Mutations in a minibinder against a Pseudomonas HTH luxR-type domain-containing protein

The target was an HTH luxR-type domain-containing protein from Pseudomonas.

Target sequence: MMPATEGKQRCLQAVTRIVPASSAVLYQVNQQLEAHHYELLTMTPQVHQCYLDVYREFDPLRPICCHELGLAVVPLSVAATRQEAHRSRRYATFLDTYSICDVIEILTYQAGRPAFGISLLRTRALGAFTAEEIERLTGLQSLLELTLPLAFIHEPCETARLTSLTPREQDIALALKDGLSNKALARHLDMGLPTVKTHLNNLYRKFNVTNRTELIRHLFL

Starting binder sequence: MSDEELVEVIIEMAEFRVEKLEMILDKVKKGGISPKFYKVLAKLRKARDFLRKLRKEVDKEYYDEVDEILKENDELIKEIEEEIKR

The predicted pose of the binder on its target:
């Protein structure tokens, strides 16, 4: 099991290992389509704070802008043409200040809404993202969207609600929050898959919920 | 990030996928939401193509692990294709 912050860093490191970037950012998206809970890779906090204080409103790749485009992998060149030229020039000032020549946004969707996103940023040392790299990111986005559990992105477990559980039940609940599959739970707990399903059903009854997602929400949200 | 660390992240991602897809399939069987099936199928095919390319890029000692992920992905694709035809 990994803490959520370490998991976010490993995710960013894996993505940038697959398609190199000069810096990267992972963020969560709230119901107002606003990014929050930023995790930075290689980008300094000072650069990020400048973005937040001065340039965020001009960013054509904000979650609401990308959502309106209906794209999950959005190159800067596409997004920049969809807002007023004045706004794109203001954002270009930010990019030029920090020698950023290209950006691509990767959004994942849960229940039809953006849930988290990744920005990949390149200086001229790496150059612009190529069509082949964009296709590679589209495949990676598809894996991320189908694969990443809510627990992988969210903060570490808040354990107050777990005190009513036995130690075994706590182990199961924490593994569910961290997004382990039933198969992975079976391996982790050294038990058969049918036994794992029995324990899960017992937990569902105990908390008057019908599925894993409801249980996770009840215990951790 | 080393090849070992990358493969570990991908394996962890793939293991979480099985549970999520089982829930999706249960909802569709109950509600018959065929447009969502096509979107899931398209995503599974794109993920499969990505995983096939990744296999070529990692050390041979990880082939069995990536191949197991691909097999599970293909089984899910087949199951969804069969549900669409019914």
């Amino acid at each position: 099991m990994m803490p959520a912050t370490e998991g976010k860093q490993r995710c960013l490191q894996a993505v940038t290992r697959i398609v190199p970037a000069s810096s990267a950012v992972l963020y969560q998206v709230n119901q107002q389509l606003e990014a929050h809970h930023y995790e930075l890779l290689t980008m300094t906090p000072q650069v990020h704070q400048c973005y937040l204080d001065v340039y965020r409103e001009f960013d054509p790749l904000r979650p609401i802008c990308c959502h309106e485009l209906g794209l999950a992998v959005v190159p800067l060149s596409v997004a920049a043409t969809r807002q007023e030229a004045h706004r794109s020039r203001r954002y270009a000032t930010f990019l030029d200040t920090y020698s950023i020549c290209d950006v691509i946004e990767i959004l994942t969707y849960q229940a039809g809404r953006p849930a988290f996103g990744i920005s990949l940023l390149r200086t001229r040392a790496l150059g612009a993202f190529t069509a082949e790299e964009i296709e590679r990111l589209t495949g990676l986005q598809s894996l991320l969207e189908l694969t990443l559990p809510l627990a992988f992105i969210h903060e570490p477990c808040e354990t107050a609600r777990l005190t009513s559980l036995t130690p075994r039940e706590q182990d199961i609940a924490l593994a569910l929050k961290d997004g382990l599959s039933n198969k992975a739970l079976a391996r982790h707990l050294d038990m058969g898959l049918p036994t794992v399903k029995t324990h899960l059903n017992n937990l569902y009854r105990k908390f008057n919920v019908t599925n894993r997602t409801e249980l996770i929400r009840h215990l951790f949200l | 990030m080393s090849d070992e660390e990358l493969v570990e992240v991908i394996i962890e991602m793939a293991e979480f996928r099985v549970e999520k897809l089982e829930m999706i399939l249960d909802k569709v069987k109950k509600g018959g939401i065929s447009p969502k099936f096509y979107k899931v199928l398209a995503k599974l095919r794109k993920a499969r193509d990505f995983l096939r390319k990744l296999r070529k890029e990692v050390d041979k000692e990880y082939y069995d692990e990536v191949d197991e992920i691909l097999k599970e992905n293909d089984e899910l694709i087949k199951e969804i294709e069969e549900e669409i035809k019914r």

Nothing was assayed; every structure and every effect on binding is a model's prediction.

1. E22D+L44A shortened two binder residues: Glu22, which grazed target Asn182, and Leu44, which rested against target Leu146. The change was predicted to stabilize binding, and this mutant became the parent sequence. Asp22 had no steady partner and Ala44 only brushed Leu146, but the binder shifted, bringing its Phe16 onto target Thr147 and its Leu54 onto target Ile18 while giving up some other packing. That repositioning may explain the gain.

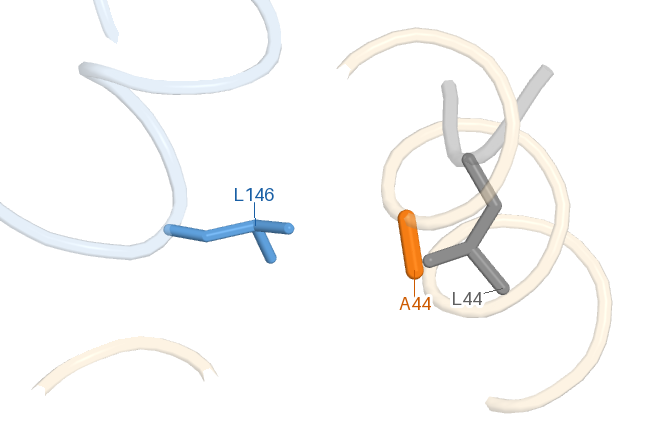
L44A beside target Leu146, with the old side chain gray, the new one orange and target residues blue. In every panel, a dashed line is a polar contact in that particular model; only those that persist from model to model count as bonds in the text.

2. E12D+V40T+A44I altered Glu12, salt-bridged to target Arg10, and two helix 2 residues that skimmed target Leu146. In the model it looked neither a better nor a worse binder than the parent sequence, which was kept. Asp12 held the bridge and Ile44 packed against Leu146, perhaps offset by losses elsewhere, including the hydrogen bond from binder Lys43 to target Gln141.

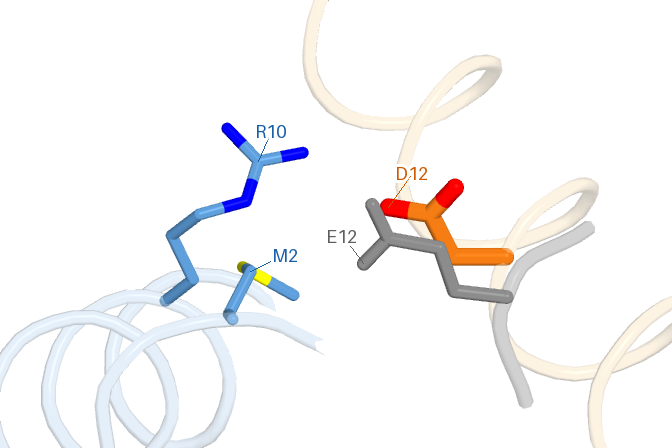
E12D with target Met2 and Arg10.

3. K43E+E57Q changed two helix 2 charges: Lys43, paired with target Glu145 and hydrogen-bonded to Gln141, and Glu57, paired with target Arg136. Relative to the parent sequence, the predicted interaction was far weaker. No reliable pose emerged. Removing both salt bridges and placing an acid beside Glu145 probably spoiled the charge match.

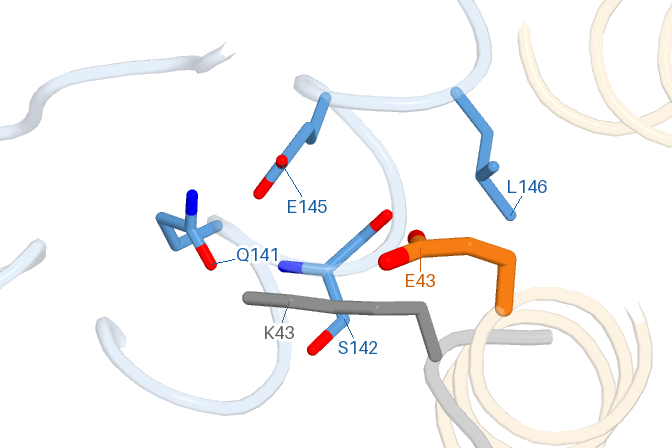
K43E on the parent's pose, near target Gln141, Ser142, Glu145 and Leu146.

4. D3E+F50W+E57Y replaced Phe50, nestled among target Ile18, Gly139, Leu140 and Leu143, along with Asp3 and Glu57, the partners of target Arg17 and Arg136. Computed binding was greatly diminished, and the mutant could not be placed with confidence. Tryptophan may be too large for that hydrophobic site, though tyrosine also removed the charge facing Arg136.

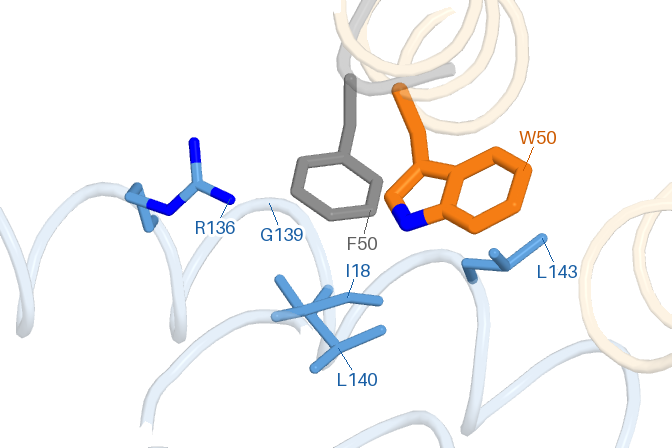
F50W on the parent's pose, among target Ile18, Gly139, Leu140 and Leu143.

5. D3H+K43H+L51V put histidines at the positions bridged to target Arg17 and Glu145 and trimmed Leu51, which lay against target Leu143. The predicted advantage went to the parent sequence by a wide margin. The pose was uncertain, but histidine, being mostly neutral, would presumably sustain neither salt bridge.

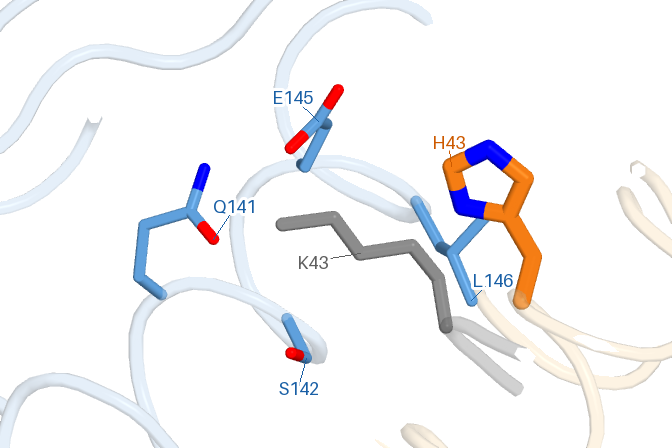
K43H on the parent's pose, near target Gln141, Ser142, Glu145 and Leu146.

6. M1A+A47I shrank Met1, which lay along target Gln13, Ala14 and Arg17, and enlarged Ala47, which sat against target Ser142 and Leu143. The model judged the change destabilizing for binding. The binder took a different pose, with Ala1 making no lasting contact and Ile47 just reaching target Leu150. Lost N-terminal packing or crowding at position 47 could have displaced it.

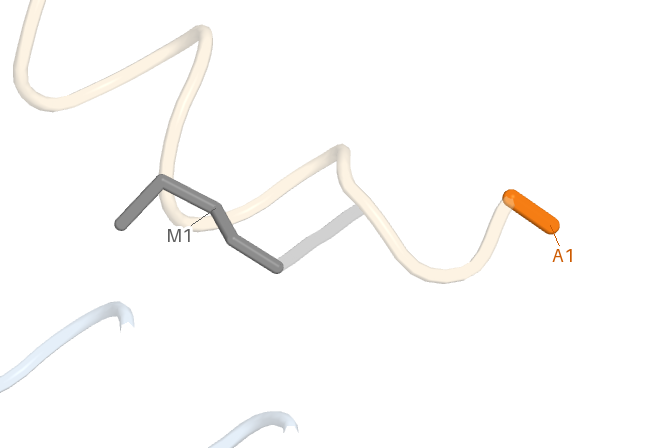
M1A, with the old binder overlaid on the new pose and no target residue near enough to draw.

7. E5R+E8N+F50W removed two acids near target Arg10, the glancing Glu5 and the salt-bridged Glu8, and enlarged the ring between target Ile18 and Leu143. The mutant looked a much worse binder than the parent sequence in the prediction, with no dependable pose. Tryptophan was again a suspect, but so was the more positive surface facing Arg10.

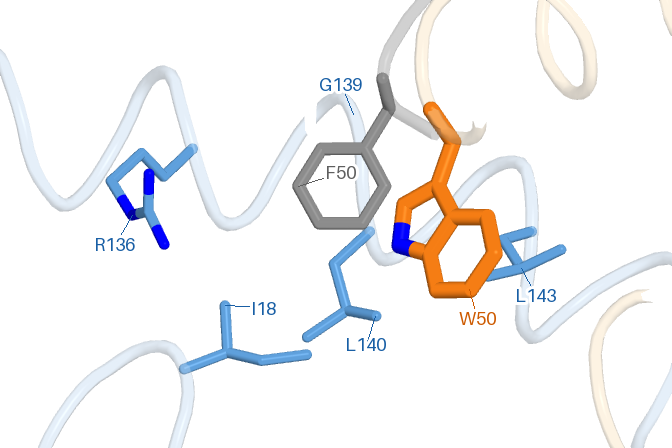
F50W on the parent's pose, with target Ile18, Arg136, Leu140 and Leu143.

8. D3E+M13D+E57D resized the acids paired with target Arg17 and Arg136 and replaced Met13, which packed against target Leu143, Leu144 and Thr147. Together they made the modelled interaction far weaker and left the pose unresolved. Burying a carboxylate among leucines seemed the likeliest cost, although the salt bridges may also have suffered.

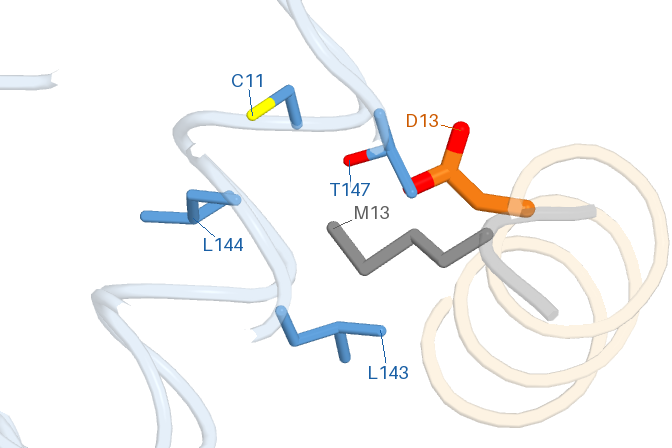
M13D on the parent's pose, facing target Cys11, Leu143, Leu144 and Thr147.

9. M1F+M13E+E57R changed Met1, against target Gln13, Ala14 and Arg17; Met13, on the target's leucine patch; and Glu57, opposite target Arg136. Predicted binding was sharply diminished. No trustworthy structure resulted, but Glu13 would probably bury a charge and Arg57 repel Arg136.

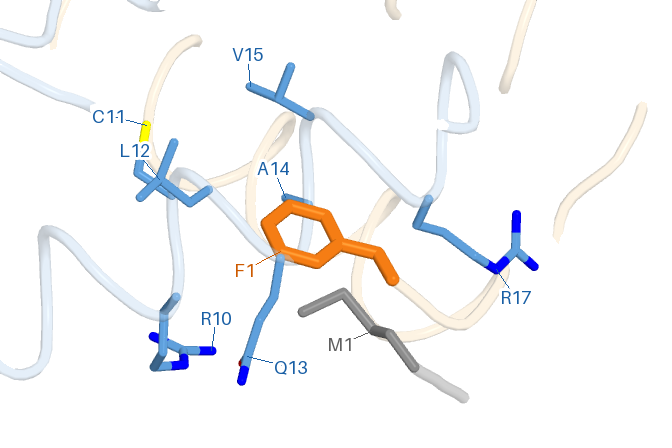
M1F on the parent's pose, along target Arg10, Gln13, Ala14 and Arg17.

10. E12K+F50I reversed a charge paired with target Arg10 and removed the aromatic ring lying against target Ile18, Gly139, Leu140 and Leu143. The computed comparison strongly favored the parent sequence, and the mutant's placement was uncertain. Lysine may have repelled Arg10, and isoleucine may have filled the ring's site poorly.

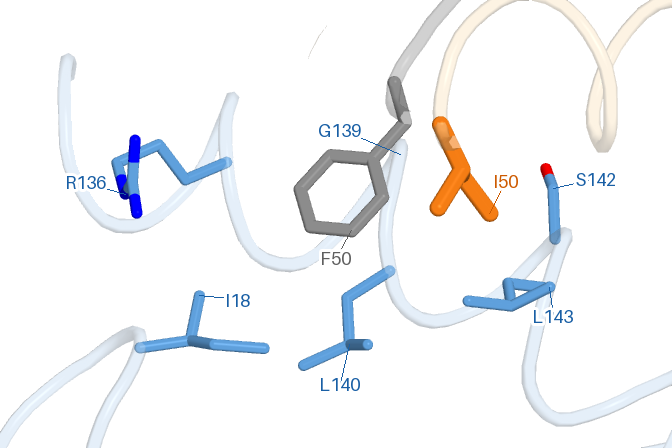
F50I on the parent's pose, among target Ile18, Gly139, Leu140 and Leu143.

11. E5A+E19G+F50Y changed Glu5, which brushed target Arg10; Glu19, then without a steady partner; and Phe50 in its hydrophobic site. The predicted verdict was strongly destabilizing for binding, and no clear pose was found. The site may not accept a hydroxyl, though glycine could also have loosened binder helix 1.

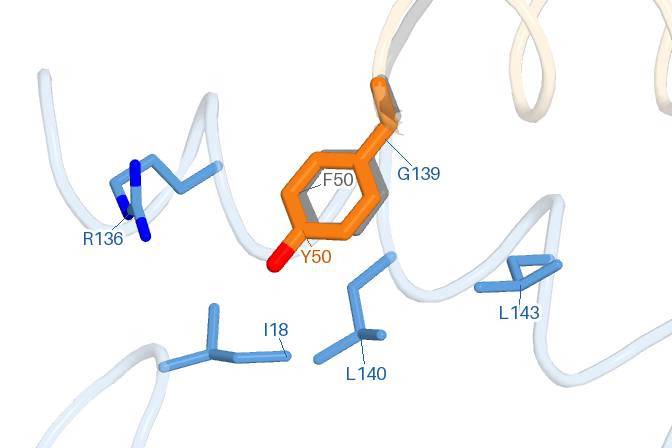
F50Y on the parent's pose, with target Ile18, Gly139, Leu140 and Leu143.

12. L6V+M23D+L54F altered Leu6, against target Ala14, Arg17 and Ile18; Leu54, also on Ile18; and Met23, which had no regular target contact. In the model this looked a far better binder, and it became the parent sequence. Val6 retained Arg17 and Ile18, Phe54 stayed on Ile18 and was joined there by binder Ile10, and binder Met13 reached target Cys11. Pairing a smaller side chain with a larger one may have improved the fit around Ile18, but no mutation was tested alone.

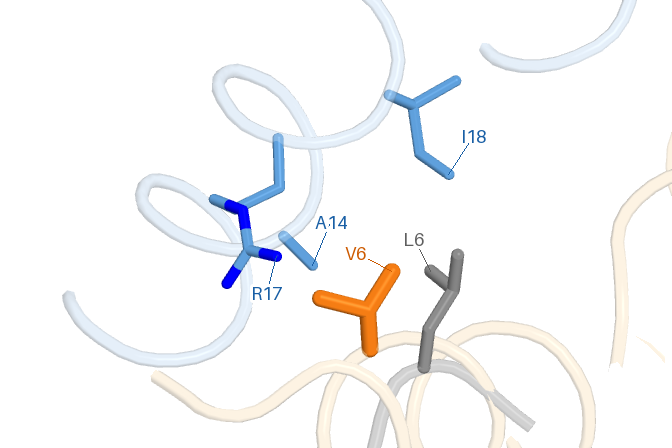
L6V with target Ala14, Arg17 and Ile18, the old binder overlaid on the new pose.

13. E12Q+M13N+K43F neutralized the partners of target Arg10 and Glu145 and replaced Met13, now against target Cys11, Leu143, Leu144 and Thr147. Relative to the parent sequence, the expected interaction was far weaker, with no credible pose. Even an uncharged polar residue may be unwelcome at position 13, though the lost salt bridges could equally account for the result.

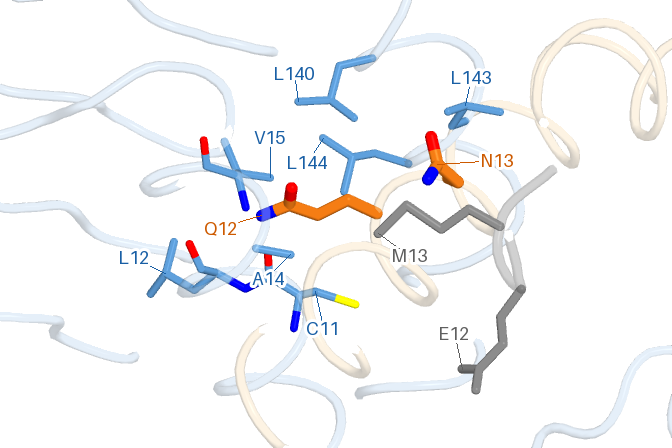
M13N+E12Q on the parent's pose, near target Cys11, Ala14, Leu143 and Leu144.

14. M1K+E19D+F54R put positive side chains at Met1, against target Arg10, Gln13 and Ala14, and at Phe54, on target Ile18. It also shortened Glu19, by now bonded to target Asn182 and Arg212. Modelled binding was greatly diminished and the pose undetermined. Charged groups probably suited those packing sites poorly, and aspartate may have fallen short of its partners.

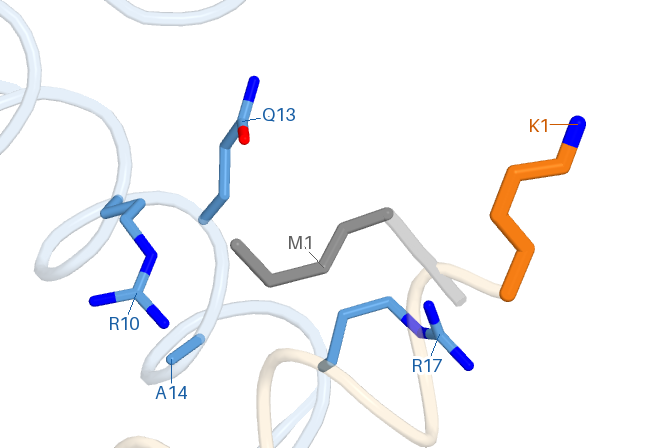
M1K on the parent's pose, beside target Arg10, Gln13, Ala14 and Arg17.

15. R17A+A47Y+F54Y changed the binder's own Arg17, which hydrogen-bonded to the target's Ser142 backbone and lay over Leu143 and Leu146, plus Ala47 on target Leu143 and Phe54 on target Ile18. The parent sequence held a large predicted advantage. In a different pose, Tyr47 engaged target Leu146, Thr147 and Leu150, Ala17 made only glancing contacts, and Tyr54 had no steady partner. As with isoleucine, bulk at position 47 may have pushed the binder out of register.

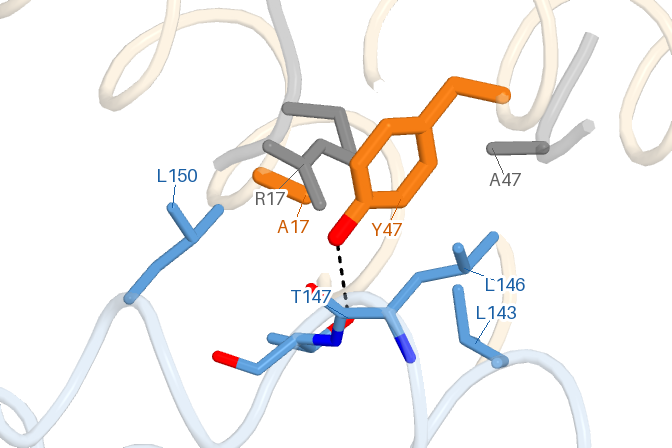
A47Y+R17A with target Leu143, Leu146, Thr147 and Leu150, the old binder overlaid on the new pose.

16. E19N+D26T+K46D replaced Glu19, bonded to target Asn182 and Arg212; Asp26, paired with target Lys197; and Lys46, resting on target Thr138. The change was computed to destabilize binding. The pose shifted, Asn19 and Thr26 lost their partners, and Asp46 merely grazed target Gly139 and Ser142. Binder Glu15 and Phe16 also left the target loop around Ser181, suggesting that the replaced acids had helped tether this edge.

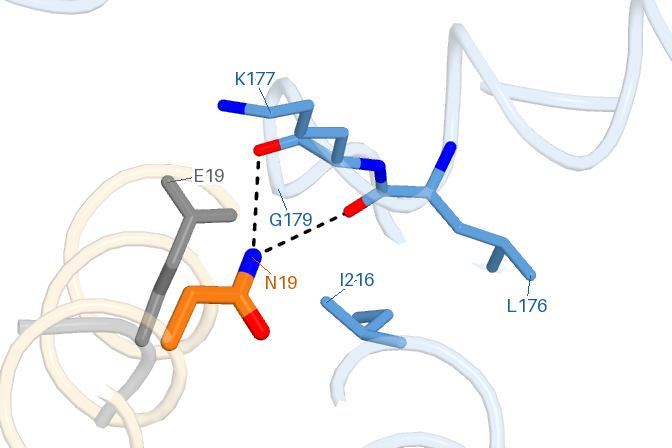
E19N with target Leu176, Lys177, Gly179 and Ile216, the old binder overlaid on the new pose.

17. D3N+E4K+R17S changed Asp3, salt-bridged to target Arg17; Glu4, which had no steady contact; and binder Arg17, against target Ser142, Leu143 and Leu146. The mutant was predicted to be a better binder than the parent sequence and replaced it. Asn3 hydrogen-bonded to target Arg17, while Ser17 lightly touched target Leu143, Leu146 and Thr147. Binder Phe16 regained target Thr147 and binder Lys43 regained target Gln141, though other packing was lost. The small serine may have let the helices settle, but the contacts gave no clear explanation.

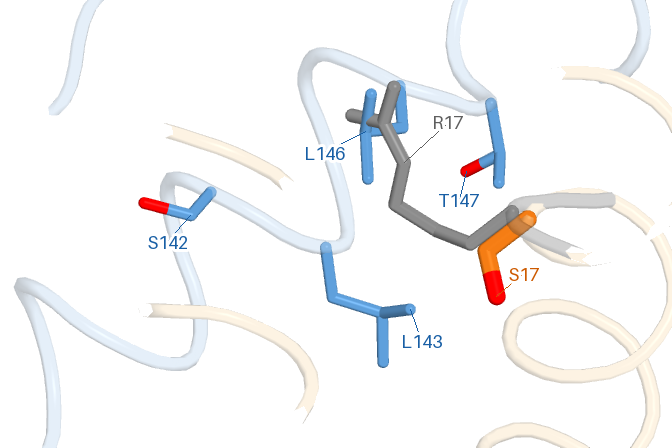
R17S facing target Ser142, Leu143, Leu146 and Thr147.

The best design combined mutants 1, 12 and 17, giving D3N+E4K+L6V+R17S+E22D+M23D+L44A+L54F. It was predicted to bind far better than the start, with a confidently modelled interface.

Final binder sequence: MSNKEVVEVIIEMAEFSVEKLDDILDKVKKGGISPKFYKVLAKARKARDFLRKFRKEVDKEYYDEVDEILKENDELIKEIEEEIKR

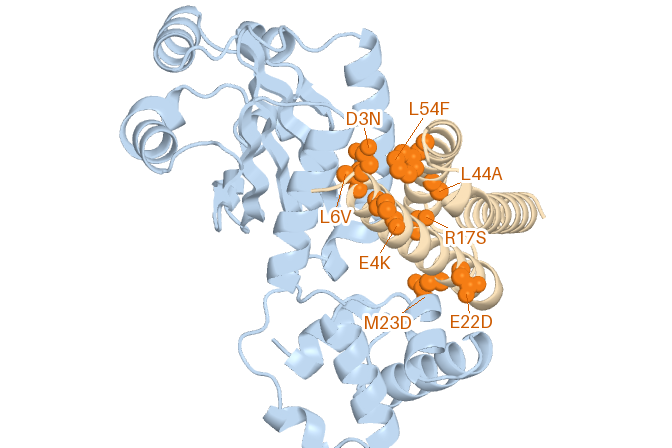
The final complex, with the target pale blue, the binder pale orange and side chains that differ from the start as orange spheres.

The predictions favored a hydrophobic center over target Ala14, Ile18, Leu140, Leu143 and Leu144. The binder supplied aliphatic Val6, Val9, Ile10 and Met13, a small Ala47, and phenylalanines at 50 and, more peripherally, 54. Its Met1 and Phe16 extended the packing at either end.

Around that center they favored complementary polar groups: binder Lys43 near target Gln141 and Glu145, a hydrogen-bond partner at position 3 for target Arg17, and acids at 19, 22 and 57 for target Arg212, Lys197 and Arg136. In the final model, binder Glu15 also bonded to target Ser181, Lys53 paired with target Glu135, and Glu68 and Glu72 paired with target Lys183.

They disfavored binders with a polar residue at 13, bulk at 47, tryptophan, tyrosine or isoleucine at 50, or a replacement for Met1, Glu19, Lys43 or Glu57. Each of those mutations came with others, so the blame at any one position remains an inference.